# Mutating a minibinder against restriction endonuclease subunit R

The surface this binder covers combines helices, strands and loops, with aromatic and aliphatic side chains lying among charged ones. It belongs to restriction endonuclease subunit R from a Bacteroidota bacterium, and the sequence shown may be a single domain of that protein.

Target sequence: MKSLQIQFRNYDFRFRKEKEEEKIFDIIRKKFVALTPEEFVRQNILHHLVFDKHYPKGLISIETGLKVFELNKRTDLIVFDKNAKPFLLIECKAPAIKVTQAVLDQVSRYNLKLKAPFIVVSNGNETLICKINFETEEYIFLQELPAIDGK

Starting design, a helical minibinder of 92 residues: DSIRERIQREWFSPEGIKEKEREGLPEMKKRLRKALEKMKNPQARKILEKAINAEDFSEREDALLELEKKYPEEFEKYVGPAYERFMEILNQ

Here is the predicted structure of the unmutated complex.
């Protein structure tokens, strides 16, 4: 399992405090959302995709789905290709959560529904980028984000 | 101190990460011990005991993930909620 460290720039984040709750502006959802360790990782990755890797914003979706184990909300960062098919599933974790093989396995089981050919797991300090073989359930570890058609 | 400086110090620094781990660990161990009392499968119990007794954070994570892989129903029923609560604490 080969991880990498994405070098995040000091992106121009917008912060706000509302009724004692700190918030950060989400450039995809176009609203302020709760500022948590995981959300900050998501915003760094999102800004990296858009401003450093030039992924079109129109192909990026942030979706809040059903709870895993009935206790957690799941927030998915999904990149689609130009044919509106899932291309990249990104799972963001708080920095204190280690990026392990079993975390990757959990994301891959969820990806059986989405069928994205690439998955990313990141806690902001470590990032795994994988190409998925759906027949063998094997991972091919990459050292860079895949190119997206229609750059 | 700006919000960004506090985030770096508290969430991303090695010291801040270790503090989050220290904050969450007692609650997780308490819940894992309760799960062990209920779990019947001897092999699953051995793996859970390794997780409870681990001193290294990485060693504990590896044991819990082994348990999930080998005994997914036991993990989901008895251990999953404790693990998720720990993840929530780390995200505070």

All structures here are predicted, and every binding outcome is computed from them rather than measured. Each trial mutates the best design so far and is compared with it.

## Trial 1: N91Q

Binder N91, in helix 5, hydrogen-bonds to the backbone of target E38 and rests against target A94. Does N91Q compromise binding relative to the starting design?

No, it is a predicted improvement, and it is carried forward. Glutamine keeps the backbone bond, adds hydrogen bonds to target T36 and E38, and lies along target T36, P37 and E38 instead of A94. Its extra methylene probably brings the amide within reach of these polar partners. Elsewhere, binder S58 gains a hydrogen bond to the backbone of target K98.

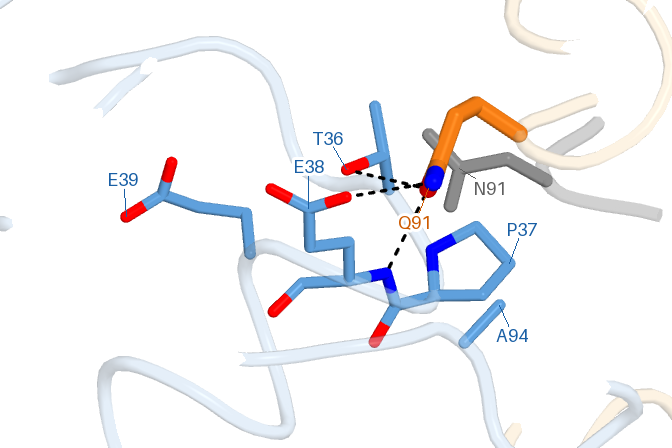
N91Q, with the old side chain in gray, the new one in orange, and target T36, P37, E38, E39 and A94 in blue. Throughout, dashed lines are the polar contacts of just the one model drawn; the discussion ignores those that don't recur across predictions.

## Trial 2: I7V

Binder I7, in helix 1, nestles against target F15, L35 and F40. Will I7V let the binder engage the target more strongly?

No, far less strongly in the prediction, so isoleucine stays. Valine reaches only target F40. It is just one carbon smaller, but that carbon seems necessary to span this hydrophobic patch.

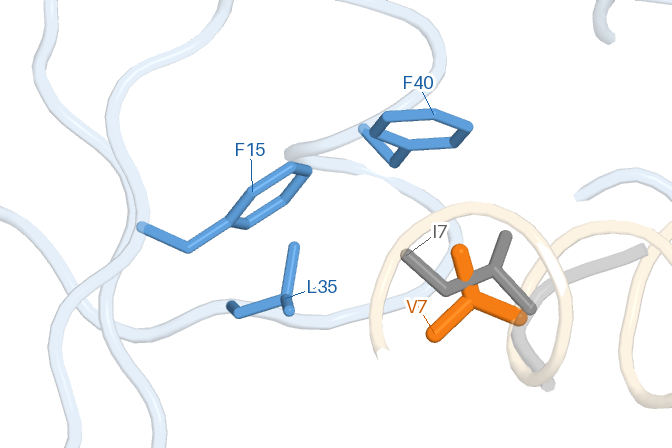
I7V beside target F15, L35 and F40.

## Trial 3: E61Y

Binder E61, in helix 4, forms a salt bridge with target K93 and touches target I97. Does E61Y weaken or strengthen the binder's grip?

It strengthens the predicted grip, and the mutation is kept. Tyrosine hydrogen-bonds to target K93 and Q106 and lies against target K93, I97 and V103. A ring that covers nonpolar surface while offering a hydroxyl to polar neighbours appears to more than repay the lost salt bridge.

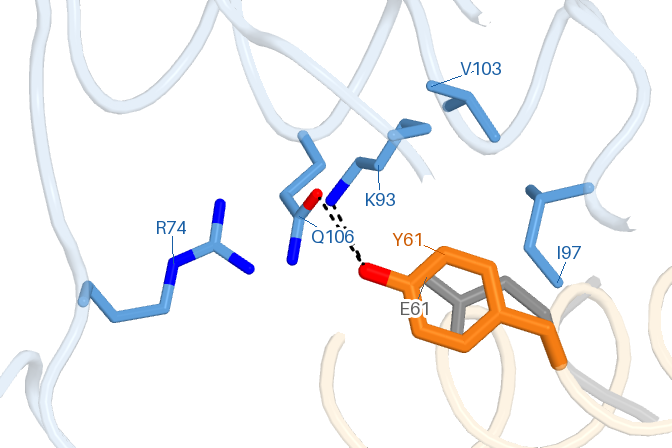
E61Y among target R74, K93, I97, V103 and Q106.

## Trial 4: R22K

Binder R22, in helix 2, has no lasting contact with the target. What is R22K likely to do to binding?

Likely nothing, according to the prediction, and it is not kept. Lysine preserves the positive charge and likewise stays clear of the target.

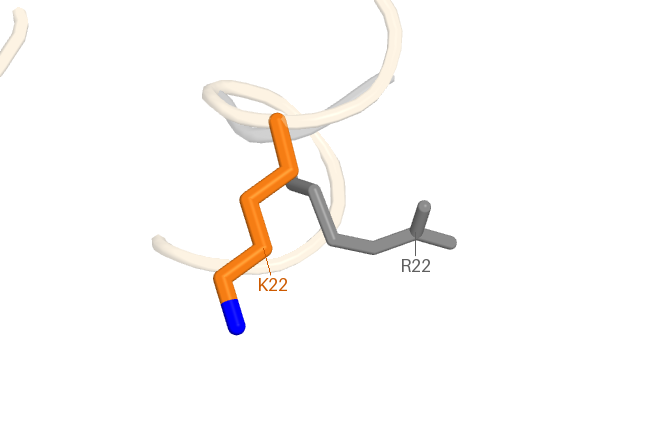
R22K, with no target residue close enough to draw.

## Trial 5: P81M

Binder P81, in helix 5, only grazes target L71. Is the binder improved by P81M?

It appears not; predicted binding hardly changes, and proline stays. Methionine finds no consistent partner on the target, so its longer hydrophobic side chain seems to go unused.

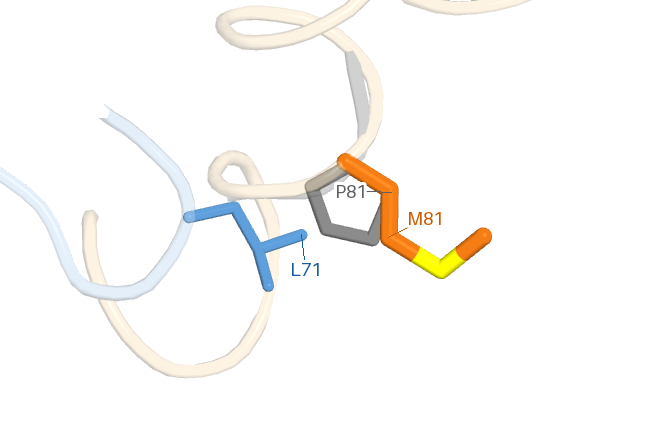
P81M near target L71.

## Trial 6: W11F

Binder W11, in helix 1, lies across target L35, T36, P37 and F40. Does W11F compromise binding relative to the best design so far?

Yes, modelled binding is weaker, and tryptophan is retained. Phenylalanine touches only target P37, and binder I7 slips off target F15, although some contacts form elsewhere. The phenyl ring may settle poorly here, but lost contacts alone need not explain the decline.

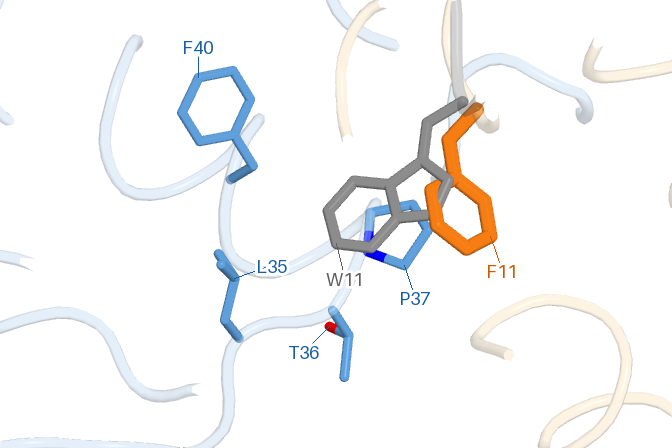
W11F beside target L35, T36, P37 and F40.

## Trial 7: F75M

Binder F75, in helix 5, leans on target F69. Will F75M make the binder hold the target more strongly?

No, it is predicted to hold about as strongly, and the mutation is set aside. Methionine still meets target F69, which suggests that a flexible hydrophobic chain can stand in for the ring.

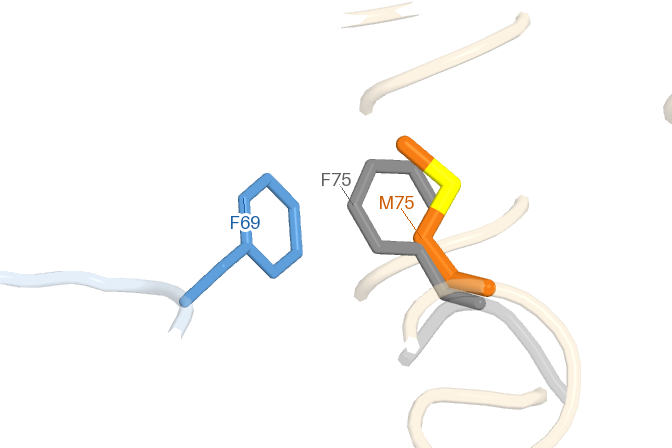
F75M next to target F69.

## Trial 8: S58R

Binder S58, in helix 4, sits against target K98 and hydrogen-bonds to its backbone. Does S58R loosen or tighten the grip on the target?

It greatly loosens the computed grip, so serine stays. Arginine loses the backbone bond and merely brushes target K98, while binder Y61 parts from target K93. A long side chain probably cannot fit where serine approaches the backbone so closely, and a positive charge beside lysine may add to the cost.

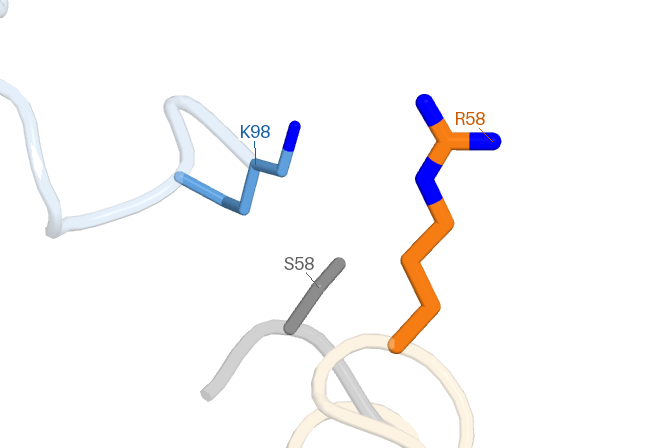
S58R near target K98, with the old binder laid onto the new pose.

## Trial 9: E68Y

Binder E68, in helix 4, makes a salt bridge with target R109. What is E68Y likely to do to binding?

Likely diminish it sharply, by the prediction, and it is dropped. The mutant cannot be placed reliably on the target, so its contacts are uncertain. Tyrosine removes the negative charge, but nothing establishes that as the cause.

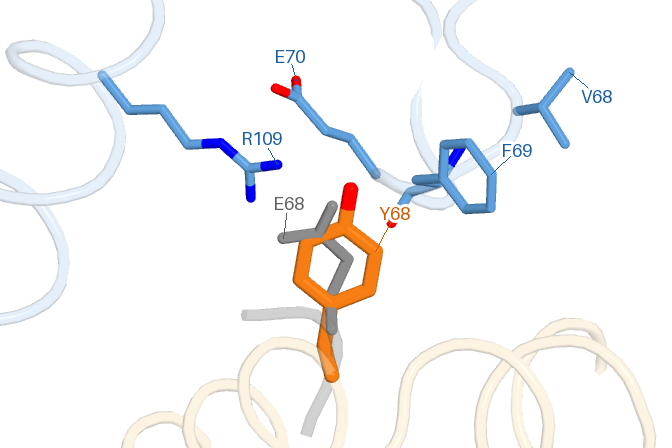
E68Y with target V68, F69, E70 and R109.

## Trial 10: R60M

Binder R60, in helix 4, makes no persistent contact with the target. Is the binder improved by R60M?

It appears so: predicted binding is stronger, and R60M joins N91Q and E61Y. Methionine also stays off the target, but binder F12 now meets target V41 and G124, and binder I17 meets target P95, while binder L90 leaves target A94. The effect is presumably indirect, perhaps through how the helices settle; the contacts do not reveal the mechanism.

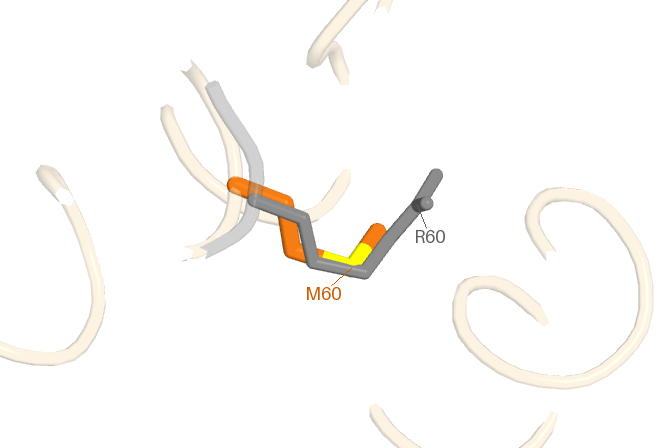
R60M, with no target residue near enough to show.

## Trial 11: D1N

Binder D1, in the loop that begins the chain, has no regular partner on the target. Does D1N compromise binding relative to the best design so far?

No, the two match in the prediction, and aspartate stays. Asparagine just skims target F15, so the side-chain charge at this end seems to matter little.

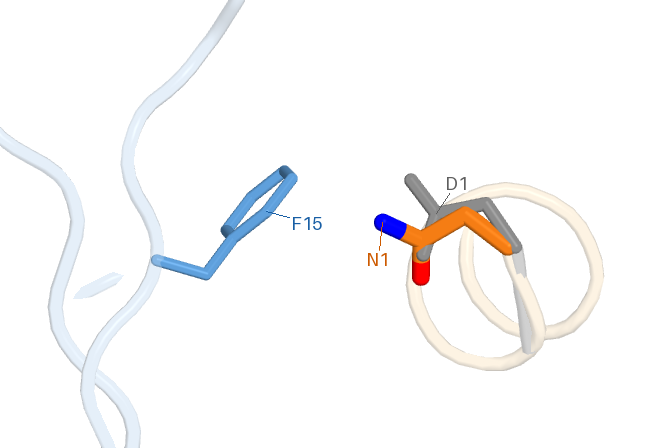
D1N near target F15.

## Trial 12: S58L

In helix 4, binder S58 still touches target K98 and bonds to its backbone. Will S58L let the binder engage the target more strongly?

No, modelled engagement is far weaker, and the mutation is discarded. Leucine touches target K98, but its side chain cannot hydrogen-bond, and nearby binder D62 loses contact with target A102. Since leucine is uncharged, bulk and the missing hydroxyl are the likely problems it shares with arginine.

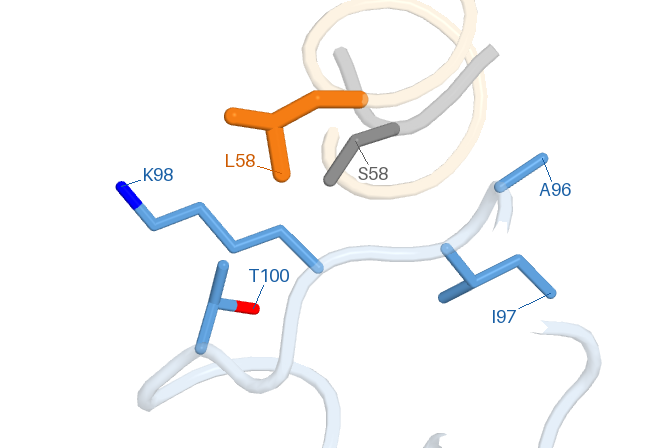
S58L beside target A96, I97, K98 and T100.

## Trial 13: I7W

From helix 1, binder I7 spans target F15, L35 and F40. Does I7W weaken or strengthen the binder's hold?

It weakens the predicted hold, and isoleucine remains. Tryptophan hydrogen-bonds to target E22 and covers target L35, T36, P37 and F40, but misses F15. It also seems to crowd binder W11, which loses target L35 and T36. Both valine and tryptophan give up target F15, suggesting that isoleucine's shape fits this patch better than either.

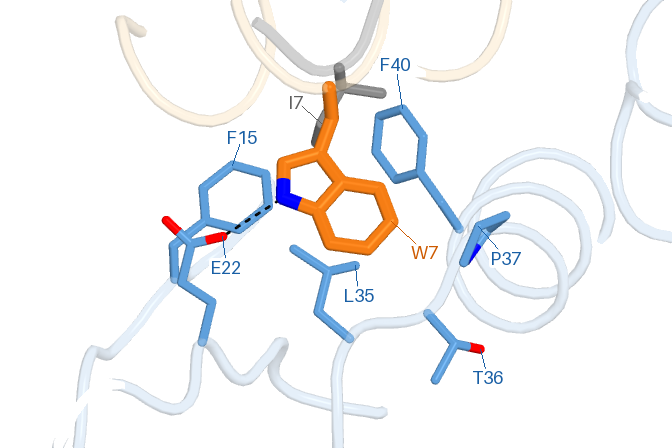
I7W among target F15, E22, L35, T36, P37 and F40.

## Trial 14: S58Q

Binder S58 links helix 4 to the backbone of target K98 through a hydrogen bond. What is S58Q likely to do to binding?

It is predicted to diminish it greatly, so serine is kept. Glutamine preserves the contact with target K98, backbone bond included, yet binder Y61 no longer lies against target K93, and binder F12 and I17 lose target V41 and P95, respectively. A hydrogen bond is apparently not enough. Arginine, leucine and glutamine are all larger than serine, which points to limited room.

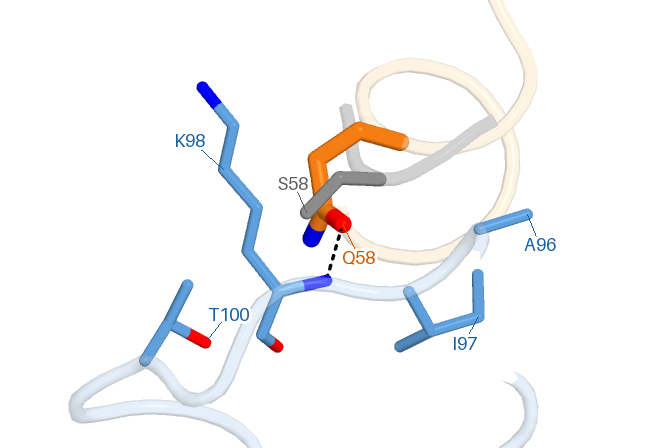
S58Q beside target A96, I97, K98 and T100.

## Trial 15: E68R

In helix 4, binder E68 pairs its negative charge with target R109. Is the binder improved by E68R?

It appears not; computed binding is about the same, and glutamate stays. Arginine gives up the salt bridge and rests on target F69. Binder D56 gains a salt bridge with target K98, while binder K69 sits close to the similarly charged target R109. These changes may balance, or the original salt bridge may contribute little.

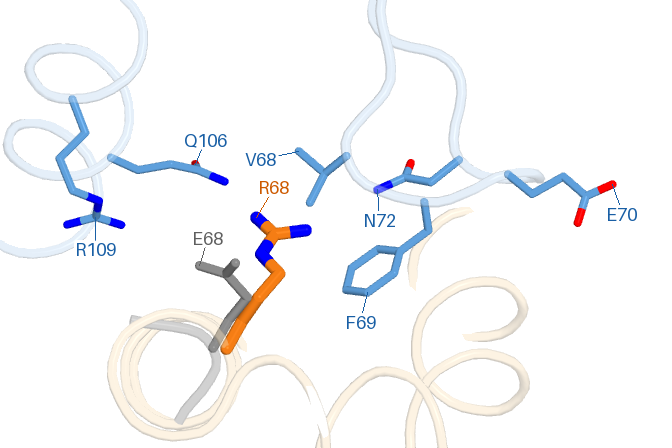
E68R with target V68, F69, E70, N72, Q106 and R109.

## Trial 16: E68F

Binder E68, on helix 4, remains salt-bridged to target R109. Does E68F compromise binding relative to the best design so far?

No, predicted binding matches it, and the mutation is not adopted. Phenylalanine settles against target L71, as does binder F75, and binder D56 again pairs with target K98. These contacts may offset the lost salt bridge. They do not explain why tyrosine, only a hydroxyl larger, fares so much worse.

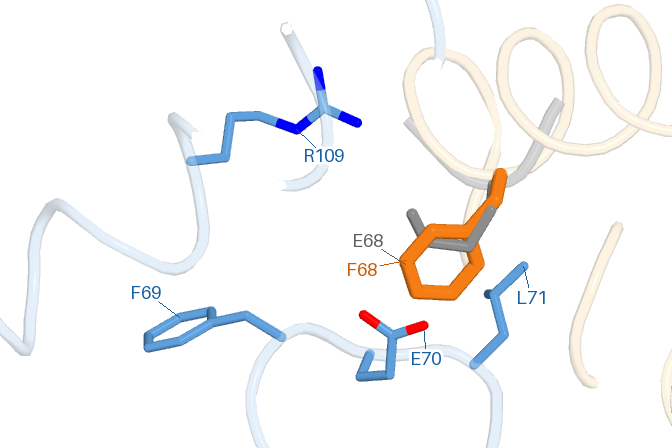
E68F with target F69, E70, L71 and R109.

## Trial 17: I3V

Binder I3, in helix 1, touches target F15. Will I3V let the binder engage the target more strongly?

No, about as strongly in the model, so isoleucine stays. Valine still reaches target F15. That is probably why the same trimming that is so costly at binder position 7 is tolerated here.

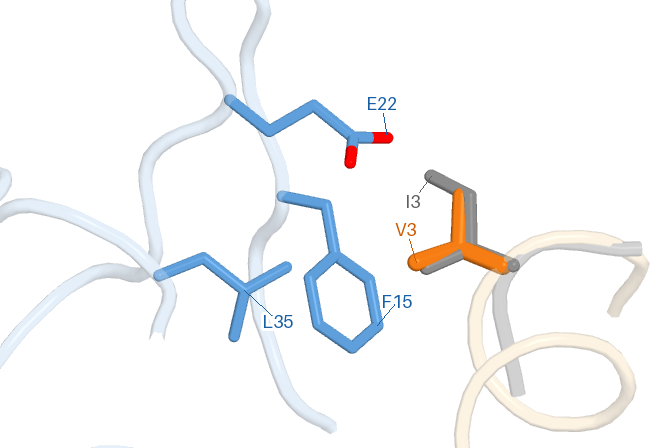
I3V near target F15, E22 and L35.

## Trial 18: W11N

Binder W11 extends from helix 1 over target L35, T36, P37 and F40. Does W11N weaken or strengthen the binder's grip?

Neither; the predicted grip is essentially unchanged, and tryptophan remains. Asparagine touches only target P37, and binder I7 loses target F15, just as with phenylalanine. Binder M87 picks up target N72, but the contacts do not clearly explain why asparagine is tolerated when phenylalanine is not.

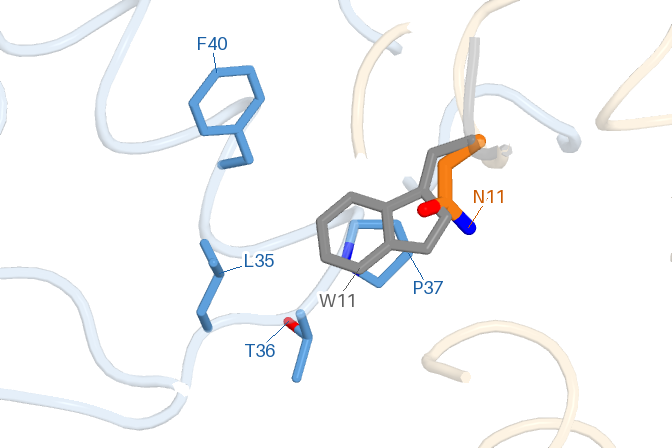
W11N beside target L35, T36, P37 and F40.

## The final design: R60M, E61Y and N91Q

The best design overall comes from trial 10. It is predicted to bind far better than the starting design, and its interface is modelled with confidence.

Final sequence: DSIRERIQREWFSPEGIKEKEREGLPEMKKRLRKALEKMKNPQARKILEKAINAEDFSEMYDALLELEKKYPEEFEKYVGPAYERFMEILQQ

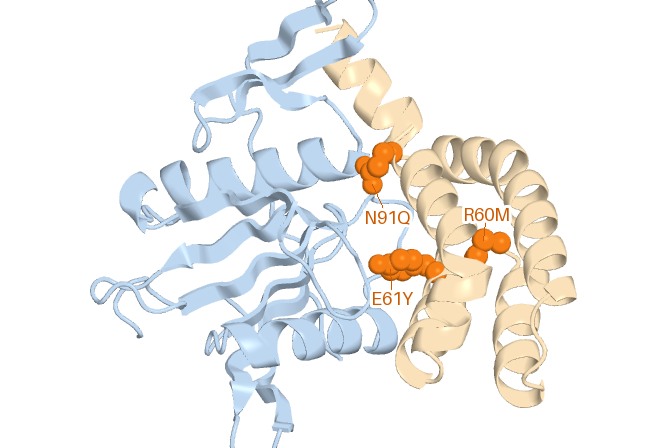
The whole final complex, with the target in pale blue, the binder in pale orange, and the side chains changed by R60M, E61Y and N91Q as orange spheres.

## What does this target want from a binder?

On binder helix 1, the predictions favor isoleucine at position 7, fitted to target F15, L35 and F40, over smaller valine or bulkier tryptophan. Binder W11 covers the adjoining surface, though asparagine does about as well; phenylalanine is the replacement to avoid.

On binder helix 4, they favor a small serine at position 58, bonded to the backbone of target K98, and strongly disfavor every larger residue tried. Tyrosine at position 61 suits the mixed polar and nonpolar surface of target K93, I97, V103 and Q106, and methionine at position 60 seems to help indirectly. Position 68 accepts glutamate, arginine or phenylalanine, so its salt bridge looks dispensable, but tyrosine is disfavored there.

On binder helix 5, they favor glutamine at position 91, whose amide reaches target T36 and the backbone of target E38. The mutations tried at binder positions 1, 3, 22, 75 and 81 make little predicted difference. Overall, the predictions favor preserving the close fit at binder positions 7 and 58, and giving positions 61 and 91 side chains long enough both to pack and to hydrogen-bond.